# Side-chain recognition between a minibinder and CyaY

The target is the iron-sulfur cluster assembly protein CyaY from Betaproteobacteria.

Target sequence: MLPDNLSMRAASPAGVVPVPISMNDRDFLLASQTVLDTVRDAFDDSGLGDALLTGNVLTLEFDDGSQIIVNRHEASQEVWVAARAGGFHFRQQDGVWRDTRDQAELMERLAGLISGQAGERFSF

Starting binder sequence: MSKEEEMRKELEEFFSAMLKMNEQVLRIAKAMGGDQEVYDALAEAYSEKIRKVARKRGEKYGAEELAEKIEKKALEKLKEIRKRVLSEQ

Here is the predicted structure of the unmutated complex.
Amino acid sequence: MLPDNLSMRAASPAGVVPVPISMNDRDFLLASQTVLDTVRDAFDDSGLGDALLTGNVLTLEFDDGSQIIVNRHEASQEVWVAARAGGFHFRQQDGVWRDTRDQAELMERLAGLISGQAGERFSF
Amino acid sequence: MSKEEEMRKELEEFFSAMLKMNEQVLRIAKAMGGDQEVYDALAEAYSEKIRKVARKRGEKYGAEELAEKIEKKALEKLKEIRKRVLSEQ
């Protein structure tokens, strides 16, 4: 017996799709939480240092004592990164977190910042 | 050099570098418009690292009392840096 008789129904239920008070707020909270959790887990797995997540703020501490801060700002709906190289702001654009100034992708930019402060290659 | 003096040099050099780098990132966070949640998280993360490193070195060198004194000095400097940076106009 395998419960794989679950219908592969593509049809949506008829009727009005509920619109939450702010679809963008819920989408932001979920997407930004995914960013924080993914970065924390990858950094912890790398052995390059210690990650600490408290509330909306993730700190990445490297063995040399330098730090990167990754935090989410609900009011601006941005993810902010403060690193040795500077401060960066990211917003979702078509499902991708893009730097508000140069459109760089968040995870790619962050991997470069981590690599630079670790002195060795890091990738997600 | 005695084991205690070796540990003291290692801890003081490491914490001096950590505090300098922490000040740099704190100034960036402030310039970005950071709030007390960001500053508290930074202070907590750094304090935890200072305590962890001091305790591991104290155990390694058998010099826990000296390591604790150095730890307390580093934690005091961490607080002084935050107070100075956040009070600047």

Nothing here is measured: all structures and effects on binding are computed predictions.

## 1. Positions 18 and 37

Changing the binder's M to S at position 18 and E to K at position 37 is predicted to be deleterious. The binder docks differently, and position 18 trades packing on target G65 for a hydrogen bond to target H73. Whereas E37 hydrogen-bonds to the target's N56 loop, K37 lies against target R84, where like charges probably repel.

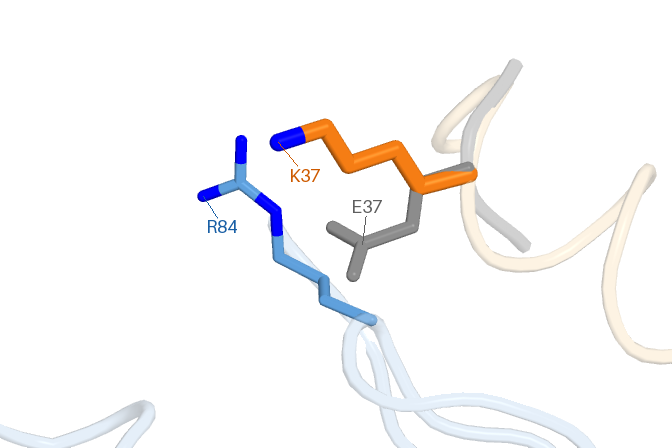
E to K at position 37 near target R84, with the old binder overlaid on the new pose (old side chain gray, new orange, target blue). Throughout, dashed lines are the polar contacts of just the one model drawn; only those that persist from model to model count as bonds in the text.

## 2. Positions 14 and 25

With F to L at position 14 and V to T at position 25, the candidate comes out behind in the prediction. L14 loses the contact F14 makes with target D64. T25 keeps target I69 but loses A82, and its hydroxyl may suit this nonpolar patch poorly.

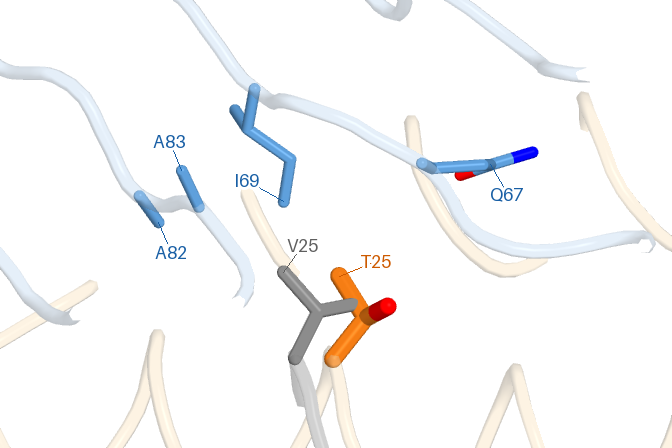
V to T at position 25, with target Q67, I69, A82 and A83.

## 3. Positions 32 and 64

M to L at position 32 with E to K at position 64 is expected to hurt greatly. No reliable docking emerges. Binder E64 has no stable target contact, whereas M32 nestles against target W80, V81, A82, G87 and H89. The likelier cause is that branched leucine cannot follow methionine's flexible path.

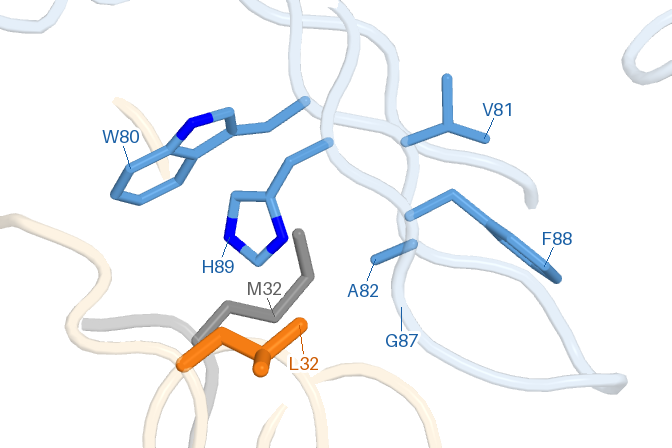
M to L at position 32, overlaid on the parent pose, with target W80 to A82 and G87 to H89.

## 4. Positions 41 and 44

The modelled interface deteriorates sharply with A to L at position 41 and E to D at position 44. The candidate's placement is uncertain. In the parent sequence, A41 rests on target V57 and E44 only grazes target L52, so crowding by leucine is a plausible explanation.

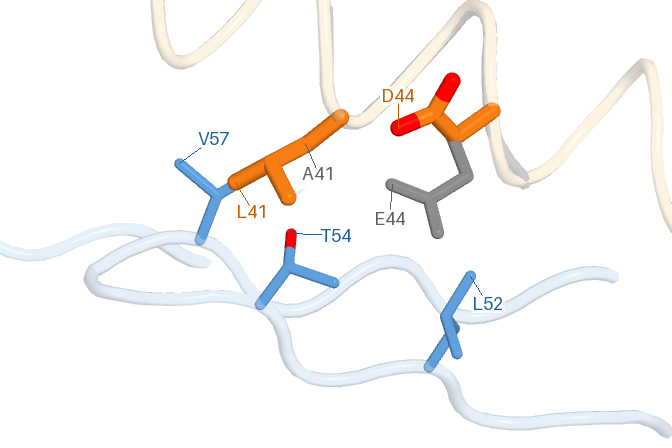
A to L at position 41 and E to D at position 44, overlaid on the parent pose, with target L52, T54 and V57.

## 5. Positions 14 and 60

F to L at position 14 with K to R at position 60 is predicted to be strongly deleterious. No dependable complex results. Losing the ring against target D64 may contribute, but binder K60 makes no lasting target contact, and the contacts do not explain why this fares worse than candidate 2.

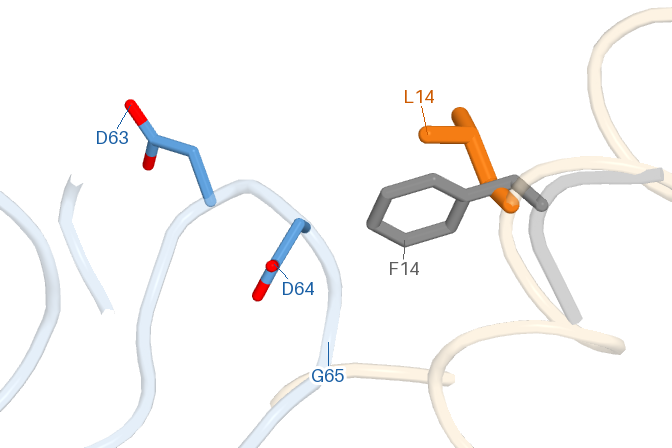
F to L at position 14, overlaid on the parent pose, with target D63, D64 and G65.

## 6. Positions 18 and 32

A candidate with M to L at position 18 and M to S at position 32 falls far behind in the prediction. Its binding mode is unresolved. Serine is probably too short and polar to replace M32 beside target W80, though disturbing M18 on target G65 may also matter.

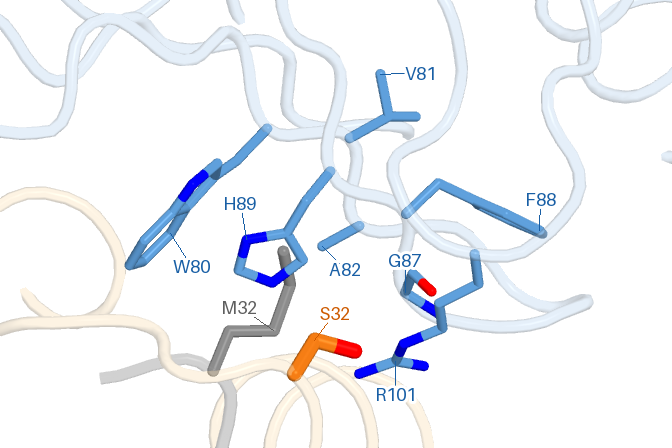
M to S at position 32, with target residues including W80, A82 and H89.

## 7. Positions 14 and 45

F to N at position 14 and A to S at position 45 are together expected to hurt. S45 stays on target T59 and adds a hydrogen bond to target Q67. That apparently cannot offset the losses: N14 leaves target D64, M18 leaves target G65, and K52 loses its salt bridge to target D50.

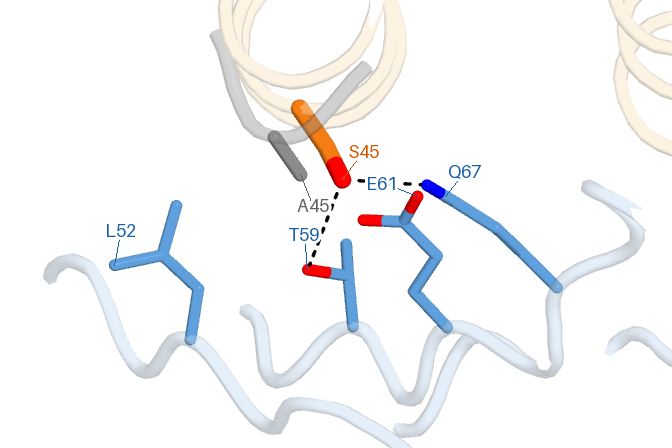
A to S at position 45, with target L52, T59, E61 and Q67.

## 8. Positions 14 and 41

With F to S at position 14 and A to G at position 41, the modelled interface deteriorates. S14 loses target D64, G41 scarcely reaches target V57, and the binder shifts. Despite new hydrogen bonds to target H73 and H89, the lost packing seems to dominate, and glycine may also loosen the helix.

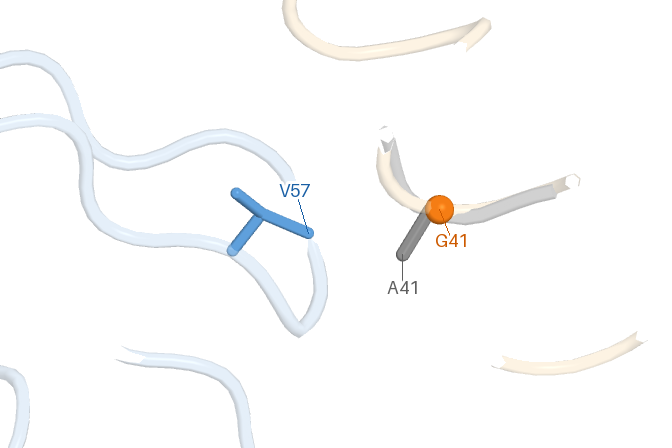
A to G at position 41 near target V57, with the old binder overlaid on the new pose.

## 9. Positions 48 and 52

E to R at position 48 with K to R at position 52 is predicted to be strongly beneficial. R48 lies against target L52, which E48 only skims. R52 keeps the salt bridge to target D50 and also pairs with target E61. Long, positive side chains plausibly suit this acidic patch and its exposed leucine. The candidate becomes the parent sequence.

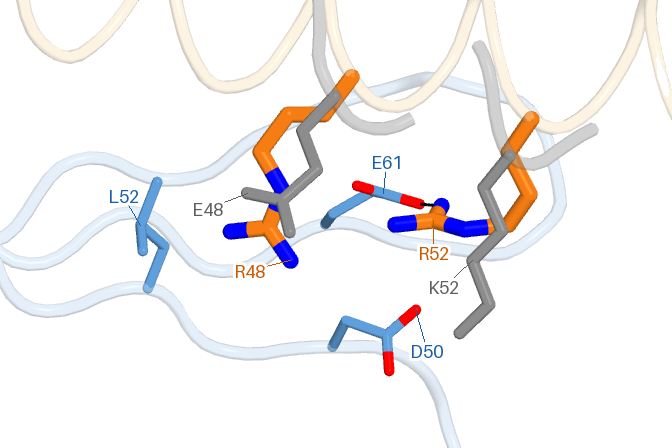
E to R at position 48 and K to R at position 52, with target D50, L52 and E61.

## 10. Positions 14 and 42

F to K at position 14 with L to M at position 42 comes out behind the new parent sequence in the prediction. Position 14 exchanges packing on target D64 for a hydrogen bond to the backbone of target D63, perhaps a poor trade. M42 still meets target I69, but binder V38 loses that contact and R52 loses its bridge to target E61.

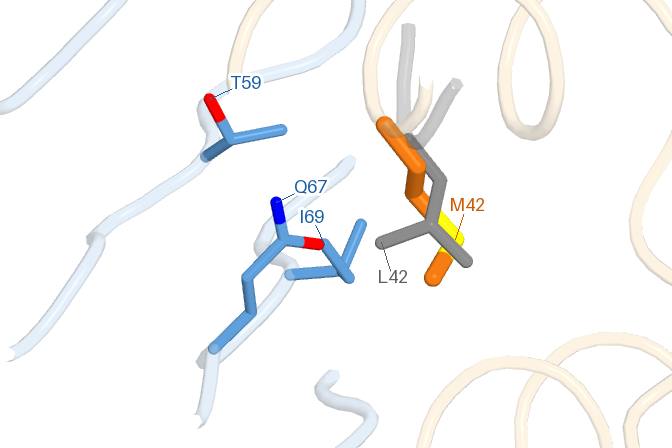
L to M at position 42, with target T59, Q67 and I69.

## 11. Positions 42 and 52

L to M at position 42 with R to K at position 52 is predicted to be neutral, and the parent sequence stays. M42 retains target I69, while K52 pairs with target D50 but not E61. Unless the mutations offset each other, this suggests that R48 supplies much of candidate 9's gain, and K14 much of candidate 10's loss.

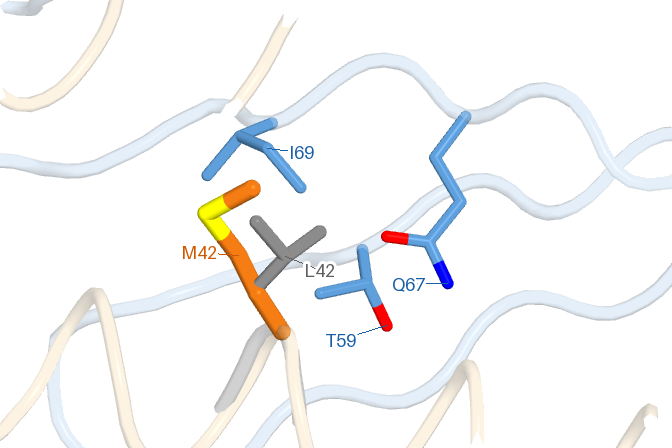
L to M at position 42 beside target T59, Q67 and I69.

## 12. Positions 33 and 37

G to L at position 33 with E to V at position 37 is expected to hurt badly. Binder position 33 only brushes target W80 with either residue. Valine cannot reproduce the hydrogen bonds from E37 to target N56, a likely cost, although replacing a loop glycine could also strain the binder.

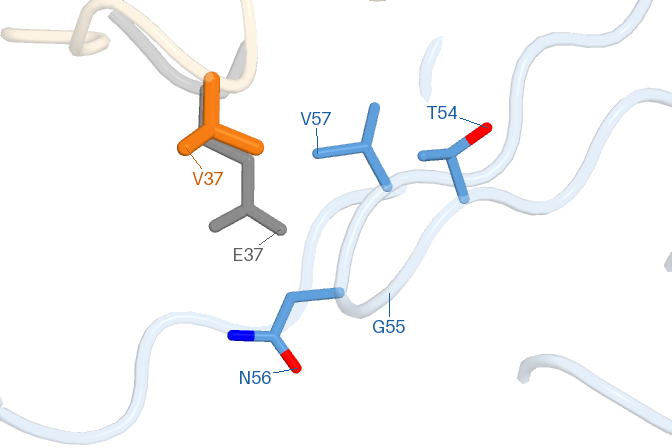
E to V at position 37, with target T54 to V57.

## 13. Positions 25 and 46

After V to W at position 25 and Y to L at position 46, the modelled interface deteriorates severely. W25 meets target Q67, A83 and R84 instead of I69 and A82. Its bulk may disturb its neighbours, since I28 loses target G86 and M32 loses target H89. L46 keeps target Q67 but lacks tyrosine's hydrogen bond to the target G65 backbone.

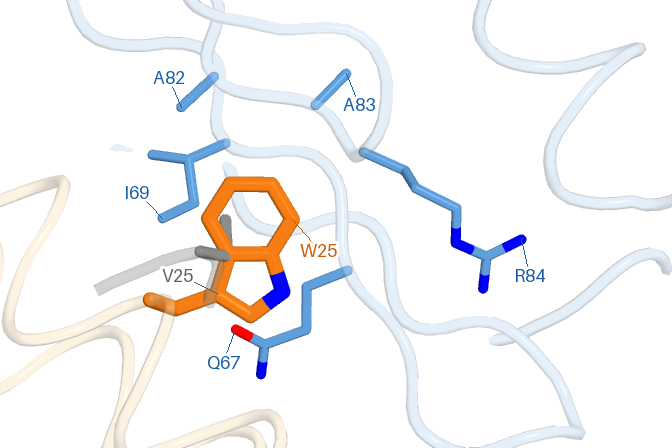
V to W at position 25, with target Q67, I69 and A82 to R84.

## 14. Positions 21 and 48

M to N at position 21 with R to W at position 48 is predicted to be deleterious. N21 keeps target S66 and hydrogen-bonds to the target Q67 backbone, but gives up G65. W48 leaves target L52 and hardly reaches E61. Either loss of packing, or the missing positive charge, could be responsible.

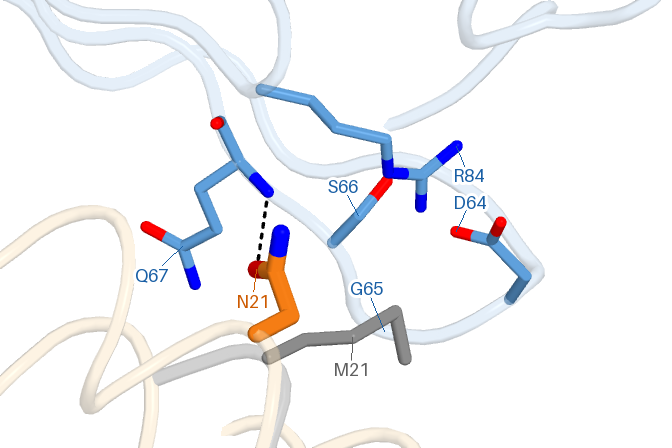
M to N at position 21, with target D64 to Q67 and R84.

## 15. Positions 14 and 38

F to L at position 14 and V to I at position 38 leave the candidate far behind in the prediction. I38 touches target I69 and N71 as valine does. L14 again loses target D64, and M18 loses target G65. This points toward position 14 without fully explaining the size of the drop.

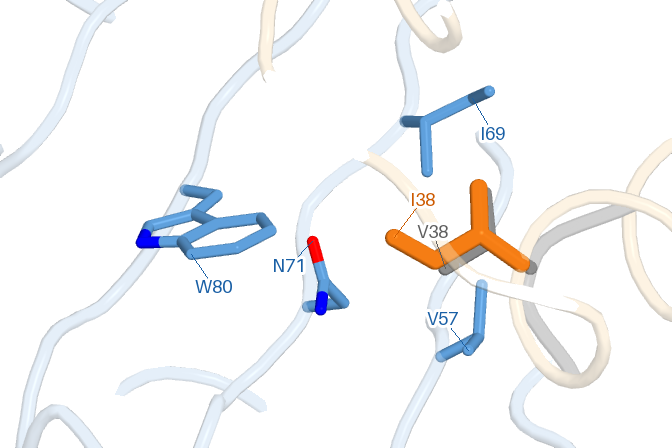
V to I at position 38, with target V57, I69, N71 and W80.

## 16. Positions 29 and 37

A to M at position 29 with E to R at position 37 is expected to hurt greatly. M29 settles onto target A82 and I69, possibly displacing binder V25 and V38, which lose those respective contacts. R37 forfeits the hydrogen bonds to target N56, as lysine and valine do.

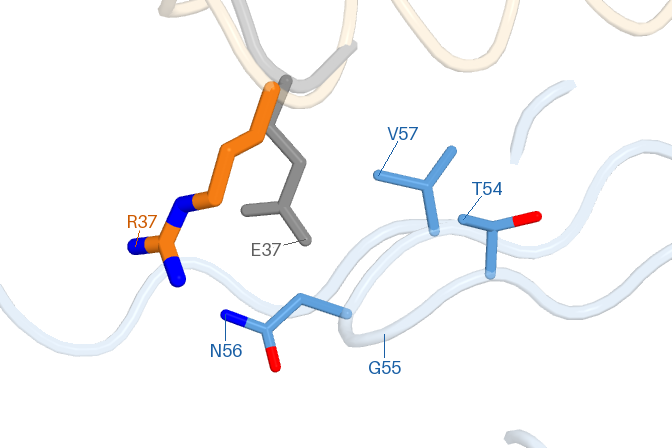
E to R at position 37, with target T54 to V57.

## 17. Positions 34 and 46

With G to A at position 34 and Y to A at position 46, the modelled interface improves, and both mutations are kept. A34, like glycine, only grazes target W80. A46 gives up the hydrogen bond to target G65 and most contact with target Q67, which now hydrogen-bonds to binder N22. Removing the ring may free Q67, or A34 may steady the binder's loop; neither effect is isolated.

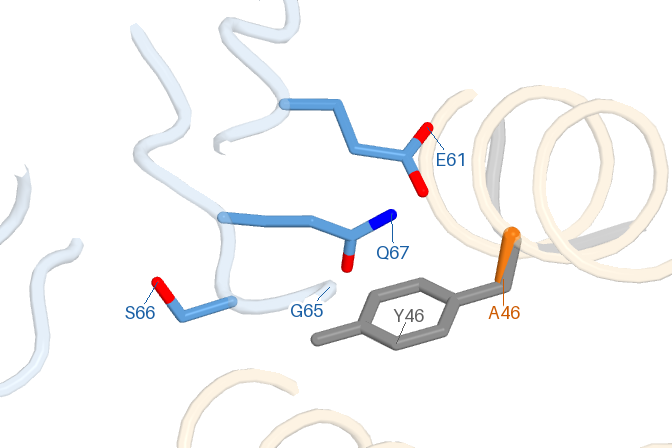
Y to A at position 46, with target E61 and G65 to Q67.

## The resulting design

Candidate 17 is the best overall and is predicted to be far ahead of the start. It carries A34, A46, R48 and R52.

Final sequence: MSKEEEMRKELEEFFSAMLKMNEQVLRIAKAMGADQEVYDALAEAASRKIRRVARKRGEKYGAEELAEKIEKKALEKLKEIRKRVLSEQ

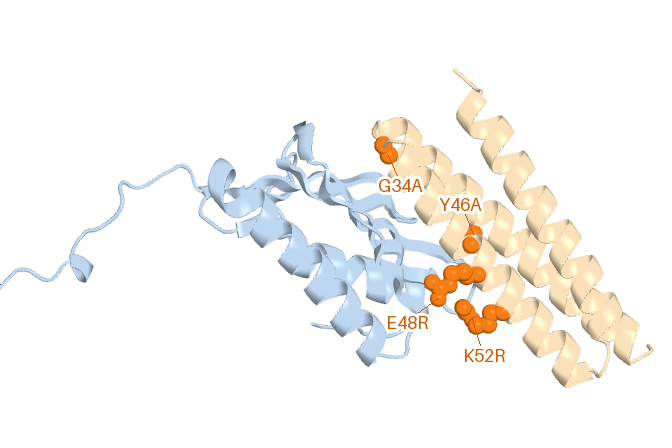
The final complex, with the target pale blue, the binder pale orange and side chains that differ from the start as orange spheres.

## What CyaY wants from a binder

Because the mutations come in pairs, preferences at single positions are inferences. On the binder's first helix, the predictions favor aromatic F14 against target D64, methionines at 18 and 21 along target D64 to S66, compact nonpolar V25 on target I69, and flexible M32 beside target W80 and H89.

On the second helix, they favor E37 hydrogen-bonded to target N56, and small A41 and A45 facing target V57 and T59. Position 42 appears to accept leucine or methionine, and position 46 needs no aromatic ring. Near target D50, L52 and E61, they favor arginine at binder position 48 and a positive side chain at 52.

The predictions disfavor replacing F14, M32 or E37, adding bulk at 25 or 41, and giving up established packing for an isolated hydrogen bond at 14 or 21.